# Shaping an antibody to a YbaB/EbfC protein

A loop phenylalanine, set beside a stretch of greasy helices, marks this site on a YbaB/EbfC family nucleoid-associated protein from Pseudonocardiaceae. The binder is an antibody Fv. All structures and binding effects here are computed, and none is measured.

Target: MSSVDRTRVEALRQEYERQRDGLDELRRRMGELSVTAVSARREVSVTVGPQGTVTDLRFPTSAYRRLAPTELSTLLLRTIGEAREQVLDEAVEIMTPLLPPEFSLDPRELLSGRVSVGRFEPSEPLPPPVGTLDRAGGAGDA

Starting binder: VH: EVQLQQSGPELVKPGASVKISCKASGYTLILYAINWVKQSHGKNLEWIGLIIHLFGAARYNQKFKGKATLTVDKSSRTAYMELLSLTSEDSAVYYCARITIILPDKIVWGAGTTVTVSS VL: DIQMTQTTSSLSASLGDRVTISCRASQDIGYYLHWYQQKPDGTVNLLIFYAILLASGVPSRFSGSGSGTDYSLTISNLEQEDIATYFCQQRYTRAFTFGGGTKLEIK

The predicted pose of the binder on its target:
């Protein structure tokens, strides 16, 4: 094996070790994700964890009292959705500098697996039908 | 140590569809992709596509667009591949393989699922 | 799509031999080349990643070499357990592709 090949092997091994060390930090940061979304008039506050699980729900002011139960339910669902979208966006920001080229995410591929109110053009809330791009999207059918 | 459990053998009629599963033992926040690979006649390996478990985002080999659909059920930690409009050419062993996205050497293969399309 | 070619589809060799399995890509893949071993029972294991790095737990008699479009897997001091089919895979493009495989048998 030539001296050039030995130098090349050492460089690749060092790059792998840098990627491995970045994975440990990524694991830590992903596990610590917590996002709080607050409604416009501070009626509700929702906190979600790294899997989109609601971990806290608060009413920071008395403004919620002006809402009918149906209106409050709608606002809660919207606010939960906003918090979940923000957690995903933070996860993407953490991941992007650490991704190797073979797993780089095309923004369209990343967005194809999620539906969010207010981030997509709202005319089509779900991906296209099976047999093209979206049968990968059928994973989220619940 | 992670293990992948694939669903059992499938015997299906031409024109039908089949859905096979791949479930990882244990749960982790590490971002990974479930790859699907077709092996024809015990020889040729063909990459069908991958799905990134956390986002449900899928990427396909162009050859398998329209044939294969990849999904994930986050609650059960199970990845699925559905094969549509089956022909005898679809008779194969199908593998799932889990890759930790940042560490490409961290790959685990399932034992394979045999799909037989019989007339 | 990148085509991966393993021109030798099968090989016979004796115990203790040194064998080399070749893999050619249809374009430069920048060391994004991996080698897999598929045992006769169907079990698939990674041997080499990034063309040259030995995966954990793989015996040192396995080595990878090459660059650009031309890559090789070398098995020195062939052992009975090395009876398997060997596949290369590129992960350079967005559609990962495999070589056709090289079946290794021991005389």
């Amino acid at each position: 094996m030539s001296s050039v090949d030995r130098t090349r092997v050492e460089a690749l091994r060092q790059e792998y070790e840098r990627q491995r060390d970045g994975l440990d930090e990524l694991r830590r940061r992903m596990g610590e994700l917590s996002v709080t979304a607050v409604s416009a008039r501070r009626e509700v506050s929702v906190t979600v964890g790294p899997q989109g699980t609601v971990t806290d729900l608060r009413f920071p002011t008395s403004a919620y009292r002006r809402l009918a139960p149906t209106e409050l339910s709608t606002l809660l669902l919207r606010t939960i959705g906003e918090a979940r979208e923000q957690v995903l966006d933070e996860a993407v920001e953490i991941m992007t500098p650490l991704l190797p080229p073979e797993f780089s995410l095309d923004p369209r591929e990343l967005l194809s697996g999620r539906v969010s109110v207010g981030r997509f053009e709202p005319s089509e809330p779900l991906p296209p039908p099976v047999g093209t791009l979206d049968r990968a999207g059928g994973a989220g059918d619940a | 140590e992670v293990q992948l459990q694939q669903s059992g053998p499938e015997l299906v009629k031409p024109g039908a569809s089949v859905k096979i599963s791949c479930k990882a033992s244990g749960y982790t926040l590490i971002l990974y992709a479930i790859n699907w690979v077709k092996q024809s006649h015990g020889k040729n390996l063909e990459w069908i596509g991958l799905i990134i478990h956390l986002f449900g985002a899928a990427r396909y080999n162009q050859k398998f667009k329209g044939k294969a659909t990849l999904t994930v059920d986050k609650s059960s930690r199970t990845a699925y591949m559905e094969l549509l409009s089956l022909t005898s050419e679809d008779s194969a062993v199908y593998y799932c393989a889990r890759i930790t996205i940042i560490l490409p050497d961290k790959i685990v293969w399932g034992a394979g699922t045999t799909v037989t399309v019989s007339s | 799509d990148i085509q991966m070619t393993q021109t030798t589809s099968s090989l016979s060799a004796s115990l203790g031999d040194r064998v080399t399995i070749s893999c050619r890509a249809s374009q430069d893949i920048g060391y994004y080349l991996h080698w897999y071993q598929q045992k006769p029972d169907g079990t698939v294991n990674l041997l080499i990643f990034y063309a040259i790095l030995l995966a954990s737990g793989v015996p040192s008699r396995f080595s990878g070499s090459g660059s650009g479009t031309d890559y090789s897997l070398t098995i020195s001091n062939l052992e009975q357990e090395d009876i398997a089919t060997y596949f290369c895979q590129q992960r350079y493009t967005r559609a990962f592709t495999f070589g056709g495989g090289t079946k290794l048998e021991i005389k």

Numbering is sequential along each chain. H: and L: mark the binder's heavy and light chains; unprefixed residues, such as that phenylalanine, F103, belong to the target. Each variant is compared with the parent, the best design so far.

## The F103 loop and nearby helices

Problem: Relative to the parent, is the H:L31F, H:I52F variant predicted to bind more tightly or more loosely?

Solution: More tightly, so it becomes the parent. In CDR-H1, H:L31 rests on M95, while H:F31 also reaches L26 and M30. In CDR-H2, H:I52 grazes L105, while H:F52 packs against both L105 and F103. The pose shifts. Larger rings plausibly bury more nonpolar surface, though neither earns the credit alone.

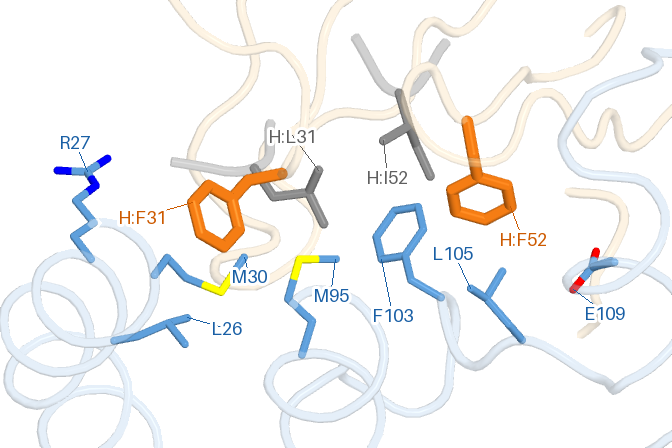
H:L31F and H:I52F near L26, M30, M95, F103 and L105, with old side chains gray, new ones orange and target residues blue. Each close-up shows one of several predicted models, with close polar atoms joined by dashes; a bond that most other predictions lack is treated as absent in the text.

Problem: Does the L:A95D, L:F96N variant gain or lose predicted affinity?

Solution: It loses a great deal, and the parent stays. L:A95 has no lasting contact, but L:F96 in CDR-L3 lies against F103. The variant cannot be placed reliably; losing that ring or adding an acid near the acidic loop could be responsible.

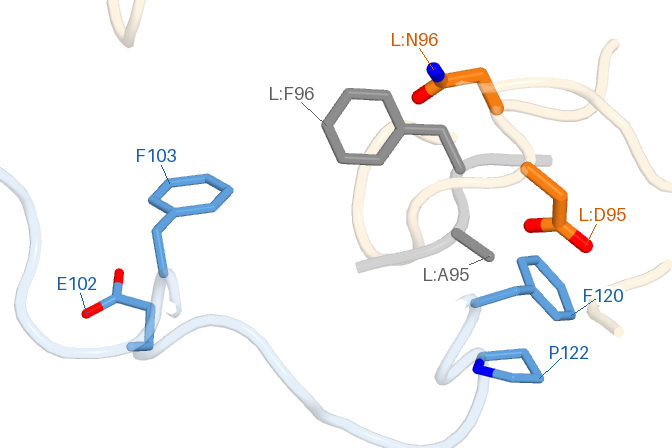
L:A95D and L:F96N near E102 and F103.

Problem: Going by the prediction, would I regret ordering H:L103K with L:G30Y?

Solution: Probably; modelled binding gets much worse. H:L103 in CDR-H3 nestles against Y16, R20 and L23, while L:G30 only brushes P129. No dependable pose emerges, but lysine would bring positive charge beside R20.

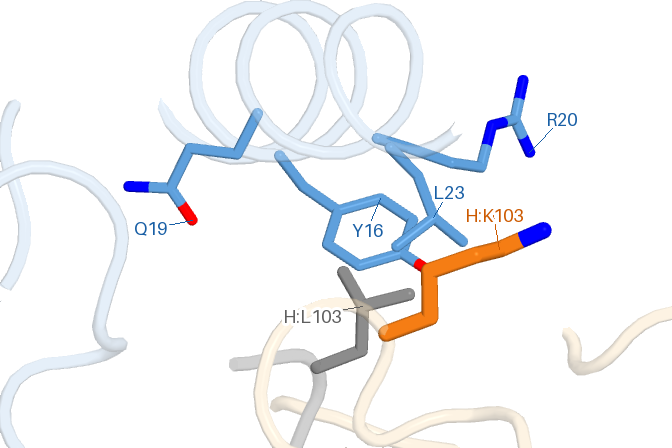
H:L103K near Y16, R20 and L23.

## The hydrophobic face and its rim

Problem: Is the H:I30Y, H:L54Y variant expected to bind worse?

Solution: No, better, and both mutations are kept. H:I30 contacts M30; H:Y30 adds G31, P50 and Q51. H:L54 contacts L88; H:Y54 adds M30, P50 and A91, and hydrogen-bonds to the P50 backbone. Tyrosine seems suited to a patch offering both nonpolar surface and a polar anchor. In the shifted pose, H:F31 also meets L23 and R27.

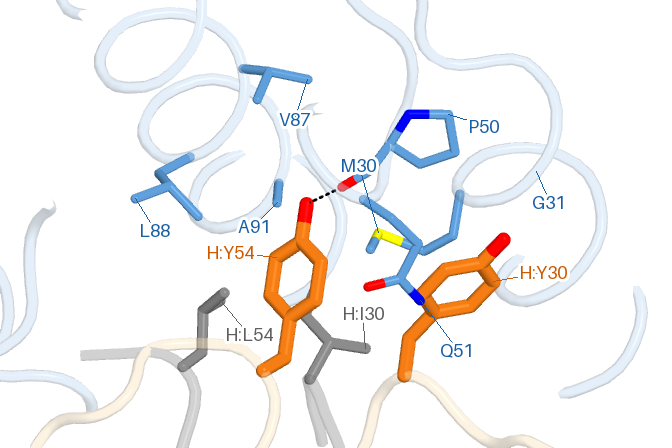
H:I30Y and H:L54Y near M30, G31, P50, Q51, L88 and A91.

Problem: Is predicted binding enhanced by H:I102F with L:R94K?

Solution: Yes, enhanced, making this the new parent. H:F102 keeps the isoleucine's contacts with L23, L26, L98 and L99 and adds P100, perhaps filling this leucine patch better. L:R94 forms salt bridges with D106 and E109; L:K94 retains E109 and packs on S104, hydrogen-bonding to its backbone. Either mutation could drive the gain.

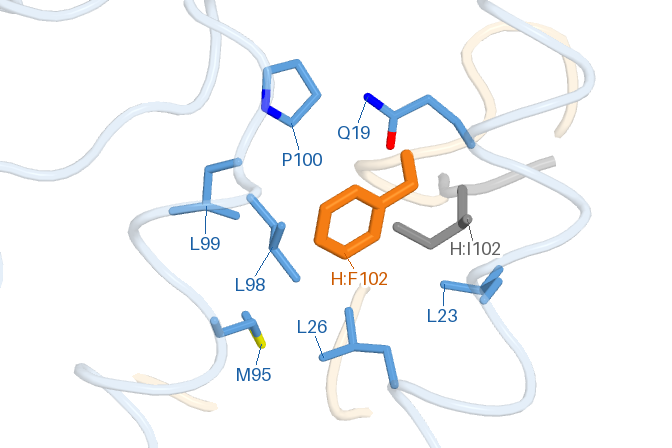
H:I102F near L23, L26, L98, L99 and P100.

Problem: Is the H:A57R, L:K94Y variant modelled as a tighter or a looser binder?

Solution: Much looser. H:A57 sits against E109, whereas arginine merely skims that region. L:Y94 hydrogen-bonds to the E102 backbone but gives up the lysine's links to S104 and E109. The pose moves, and the added arginine apparently fails to replace the lost salt bridge.

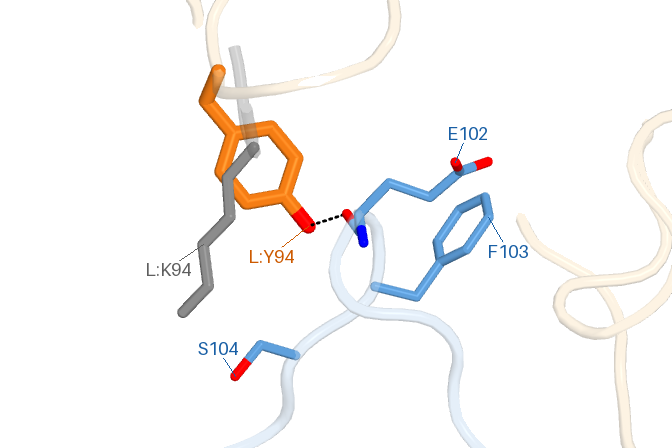
L:K94Y near E102, F103 and S104, with the parent laid onto the new pose.

Problem: Does H:L29N with H:A33V gain or lose affinity in the model?

Solution: It loses affinity. H:29 exchanges a faint contact with Q51 for faint ones with L23 and R27. H:A33 touches F103, yet the larger valine makes no stable contact. As the binder shifts, H:I101 leaves P100. There may be little spare room beside F103.

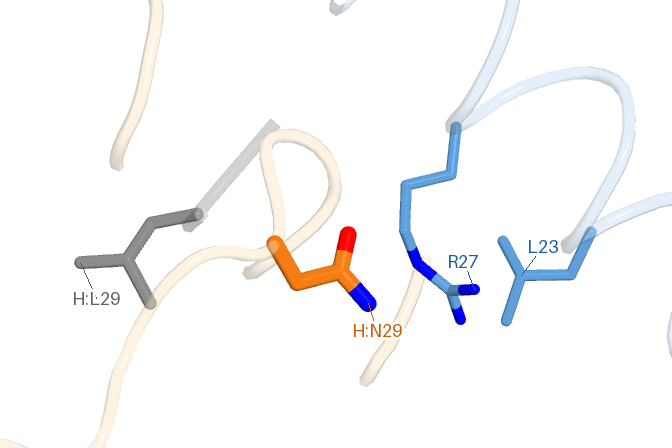
H:L29N near L23 and R27.

## The aromatic contacts

Problem: Would the predictions make me regret ordering H:Y30V with H:F55Y?

Solution: Probably; computed binding falls sharply. H:Y30 spans R27, M30, G31 and P50, but valine scarcely reaches M30. H:Y55 keeps the phenylalanine's contacts with M95, L105 and L110 while losing A91 and V92 in an altered pose. Its hydroxyl may suit these oily surroundings poorly.

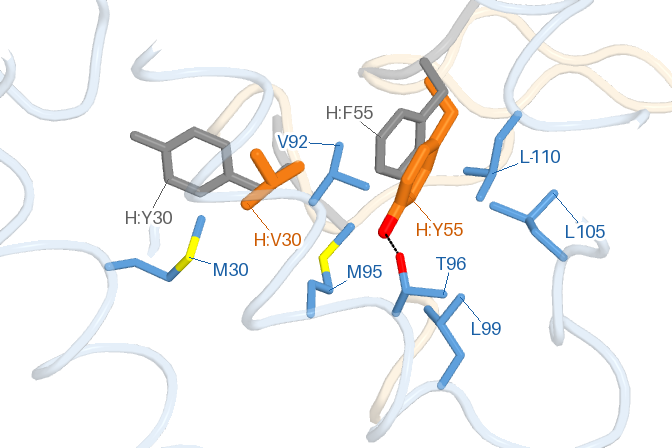
H:Y30V and H:F55Y near M30, V92, M95, L105 and L110, with the parent laid onto the new pose.

Problem: Is the H:L29H, L:F96R variant predicted to bind worse?

Solution: Yes, far worse. H:29 moves from the edge of Q51 onto R27, which H:Y30 loses as the pose changes. L:F96 packs on E102 and F103, whereas arginine holds neither. Together with the earlier asparagine, this suggests the position favors a nonpolar ring.

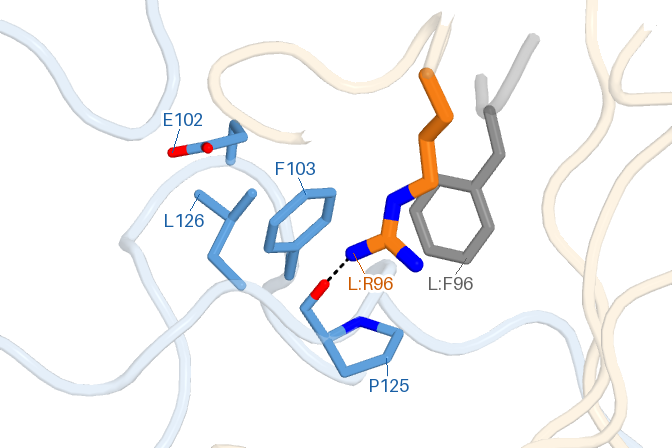
L:F96R near E102 and F103.

Problem: Is modelled binding enhanced by H:Y30D with H:Y54H?

Solution: No, greatly diminished. H:D30 trades the tyrosine's broad packing for a salt bridge with R27. H:H54 abandons the P50 and L88 patch, just grazing G113 and R114, and H:F31 slips off L23, L26 and R27. An ion pair seems poor compensation for so much packing.

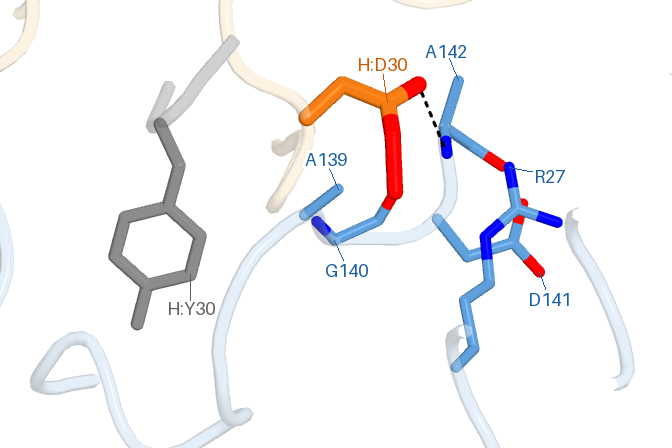
H:Y30D near R27, with the parent laid onto the new pose.

## From P100 to E109

Problem: Is the H:I101W, L:Q27V variant expected to be a tighter or a looser binder?

Solution: Far looser. L:27 has no persistent contact in either form. H:I101 fits against P100 and F103, but tryptophan lands on M95 and L99 instead, and H:A33 loses F103 too. The bulky ring probably displaces the binder.

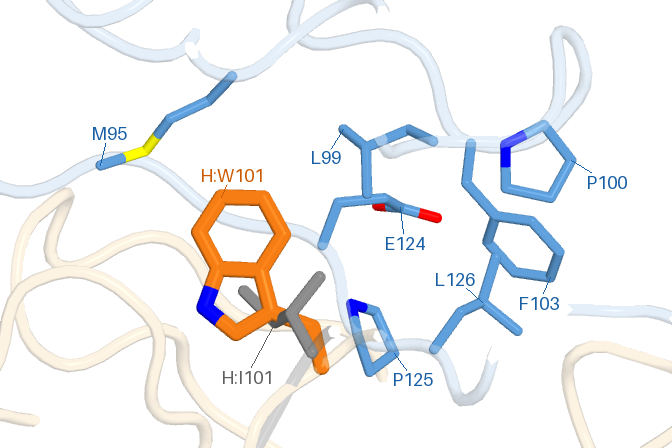
H:I101W near M95, L99, P100 and F103.

Problem: Does H:L29F with H:R59I gain or lose computed affinity?

Solution: It loses heavily. H:F29 leaves Q51 for L26 and R27. H:R59 hydrogen-bonds to the E102 and S104 backbones and pairs with E109; isoleucine can do neither and settles on L105 and F120. The binder moves, perhaps for want of that polar anchor.

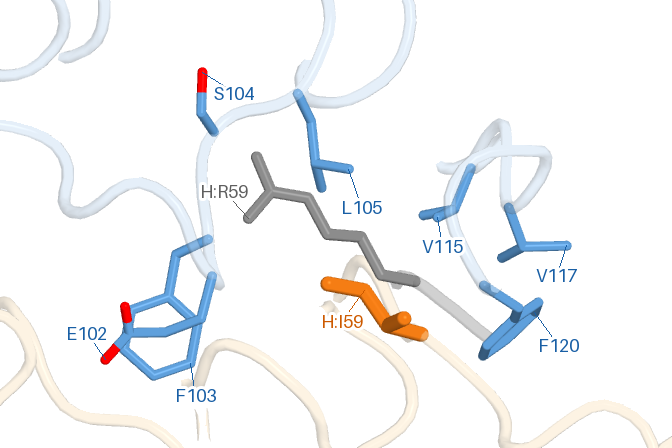
H:R59I near E102, S104, L105 and F120.

Problem: On predicted binding, would I regret ordering H:I101R with L:Y92F?

Solution: Probably; it is predicted to be much weaker. L:Y92 hardly meets E102, while H:I101 lies on P100 and F103. With no trustworthy pose the cause is uncertain, but arginine, like tryptophan, may be too large there, and it adds charge.

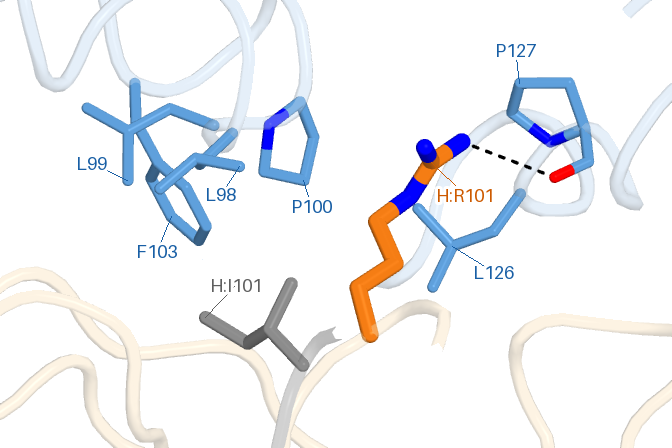
H:I101R near L99, P100 and F103.

## The helix from L23 to M30

Problem: Is the H:F31W, H:R59W variant modelled to bind worse?

Solution: Yes, much worse. H:W31 keeps the phenylalanine's partners: L23, L26, R27, M30 and M95. H:W59 packs on F103 and V117 in a shifted pose, without the arginine's hydrogen bonds or salt bridge. That makes H:59 the likelier cause, though it is not tested alone.

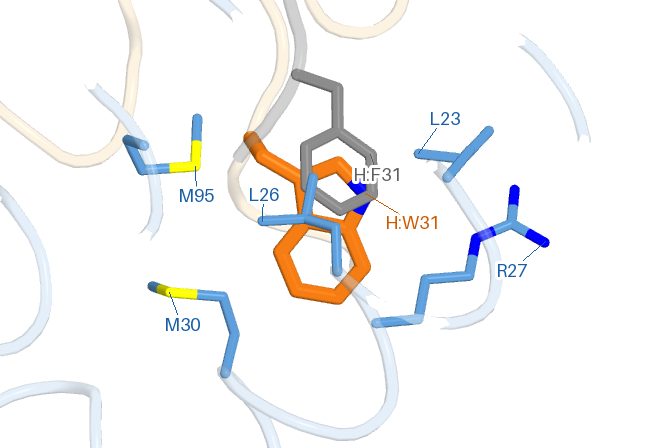
H:F31W near L23, L26, R27, M30 and M95.

Problem: Is expected binding enhanced by H:F31V with L:K94N?

Solution: No, strongly diminished. H:V31 retains the ring's contacts except M30. L:N94 leaves S104 and E109 for L133 as the pose changes. Shorter reach and lost charge could both contribute.

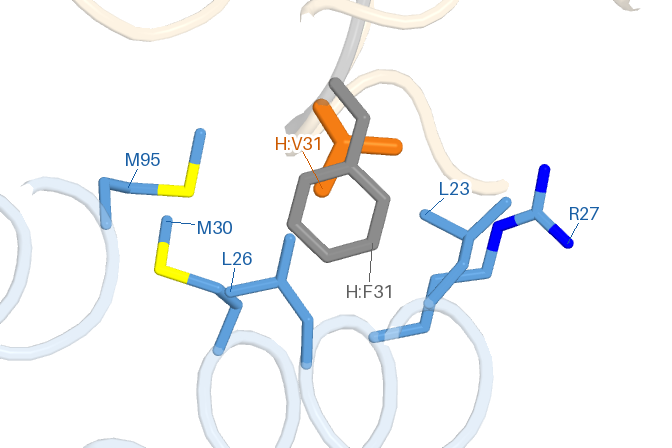
H:F31V near L23, L26, R27, M30 and M95.

## What the target asks of a binder

The best design carries H:I30Y, H:L31F, H:I52F, H:L54Y, H:I102F and L:R94K. It is predicted to bind far better than the starting design, with a confidently modelled interface.

Final binder: VH: EVQLQQSGPELVKPGASVKISCKASGYTLYFYAINWVKQSHGKNLEWIGLIFHYFGAARYNQKFKGKATLTVDKSSRTAYMELLSLTSEDSAVYYCARITIFLPDKIVWGAGTTVTVSS VL: DIQMTQTTSSLSASLGDRVTISCRASQDIGYYLHWYQQKPDGTVNLLIFYAILLASGVPSRFSGSGSGTDYSLTISNLEQEDIATYFCQQRYTKAFTFGGGTKLEIK

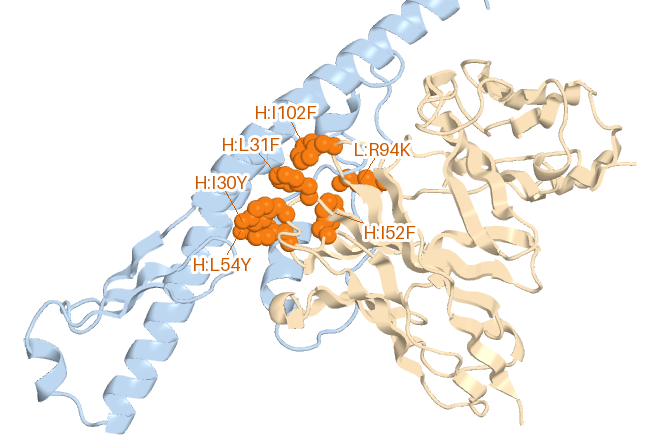
The final complex, with the target pale blue, the binder pale orange and side chains that differ from the start as orange spheres.

Because mutations come in pairs, single-position preferences are inferences. The predictions favor aromatic rings across the hydrophobic face: phenylalanine at H:31, H:55 and H:102 against the leucines and methionines, and tyrosine at H:30 and H:54 around M30 and P50. Around F103, they favor rings at H:52 and L:96, a small H:A33 and a medium-sized H:I101. They also favor positive side chains at H:59 and L:94, which reach E109 and the loop backbone, and a nonpolar H:L103 beside Y16.

They argue against shrinking the rings, putting charge into nonpolar contacts, crowding F103, or giving up the salt bridges to E109.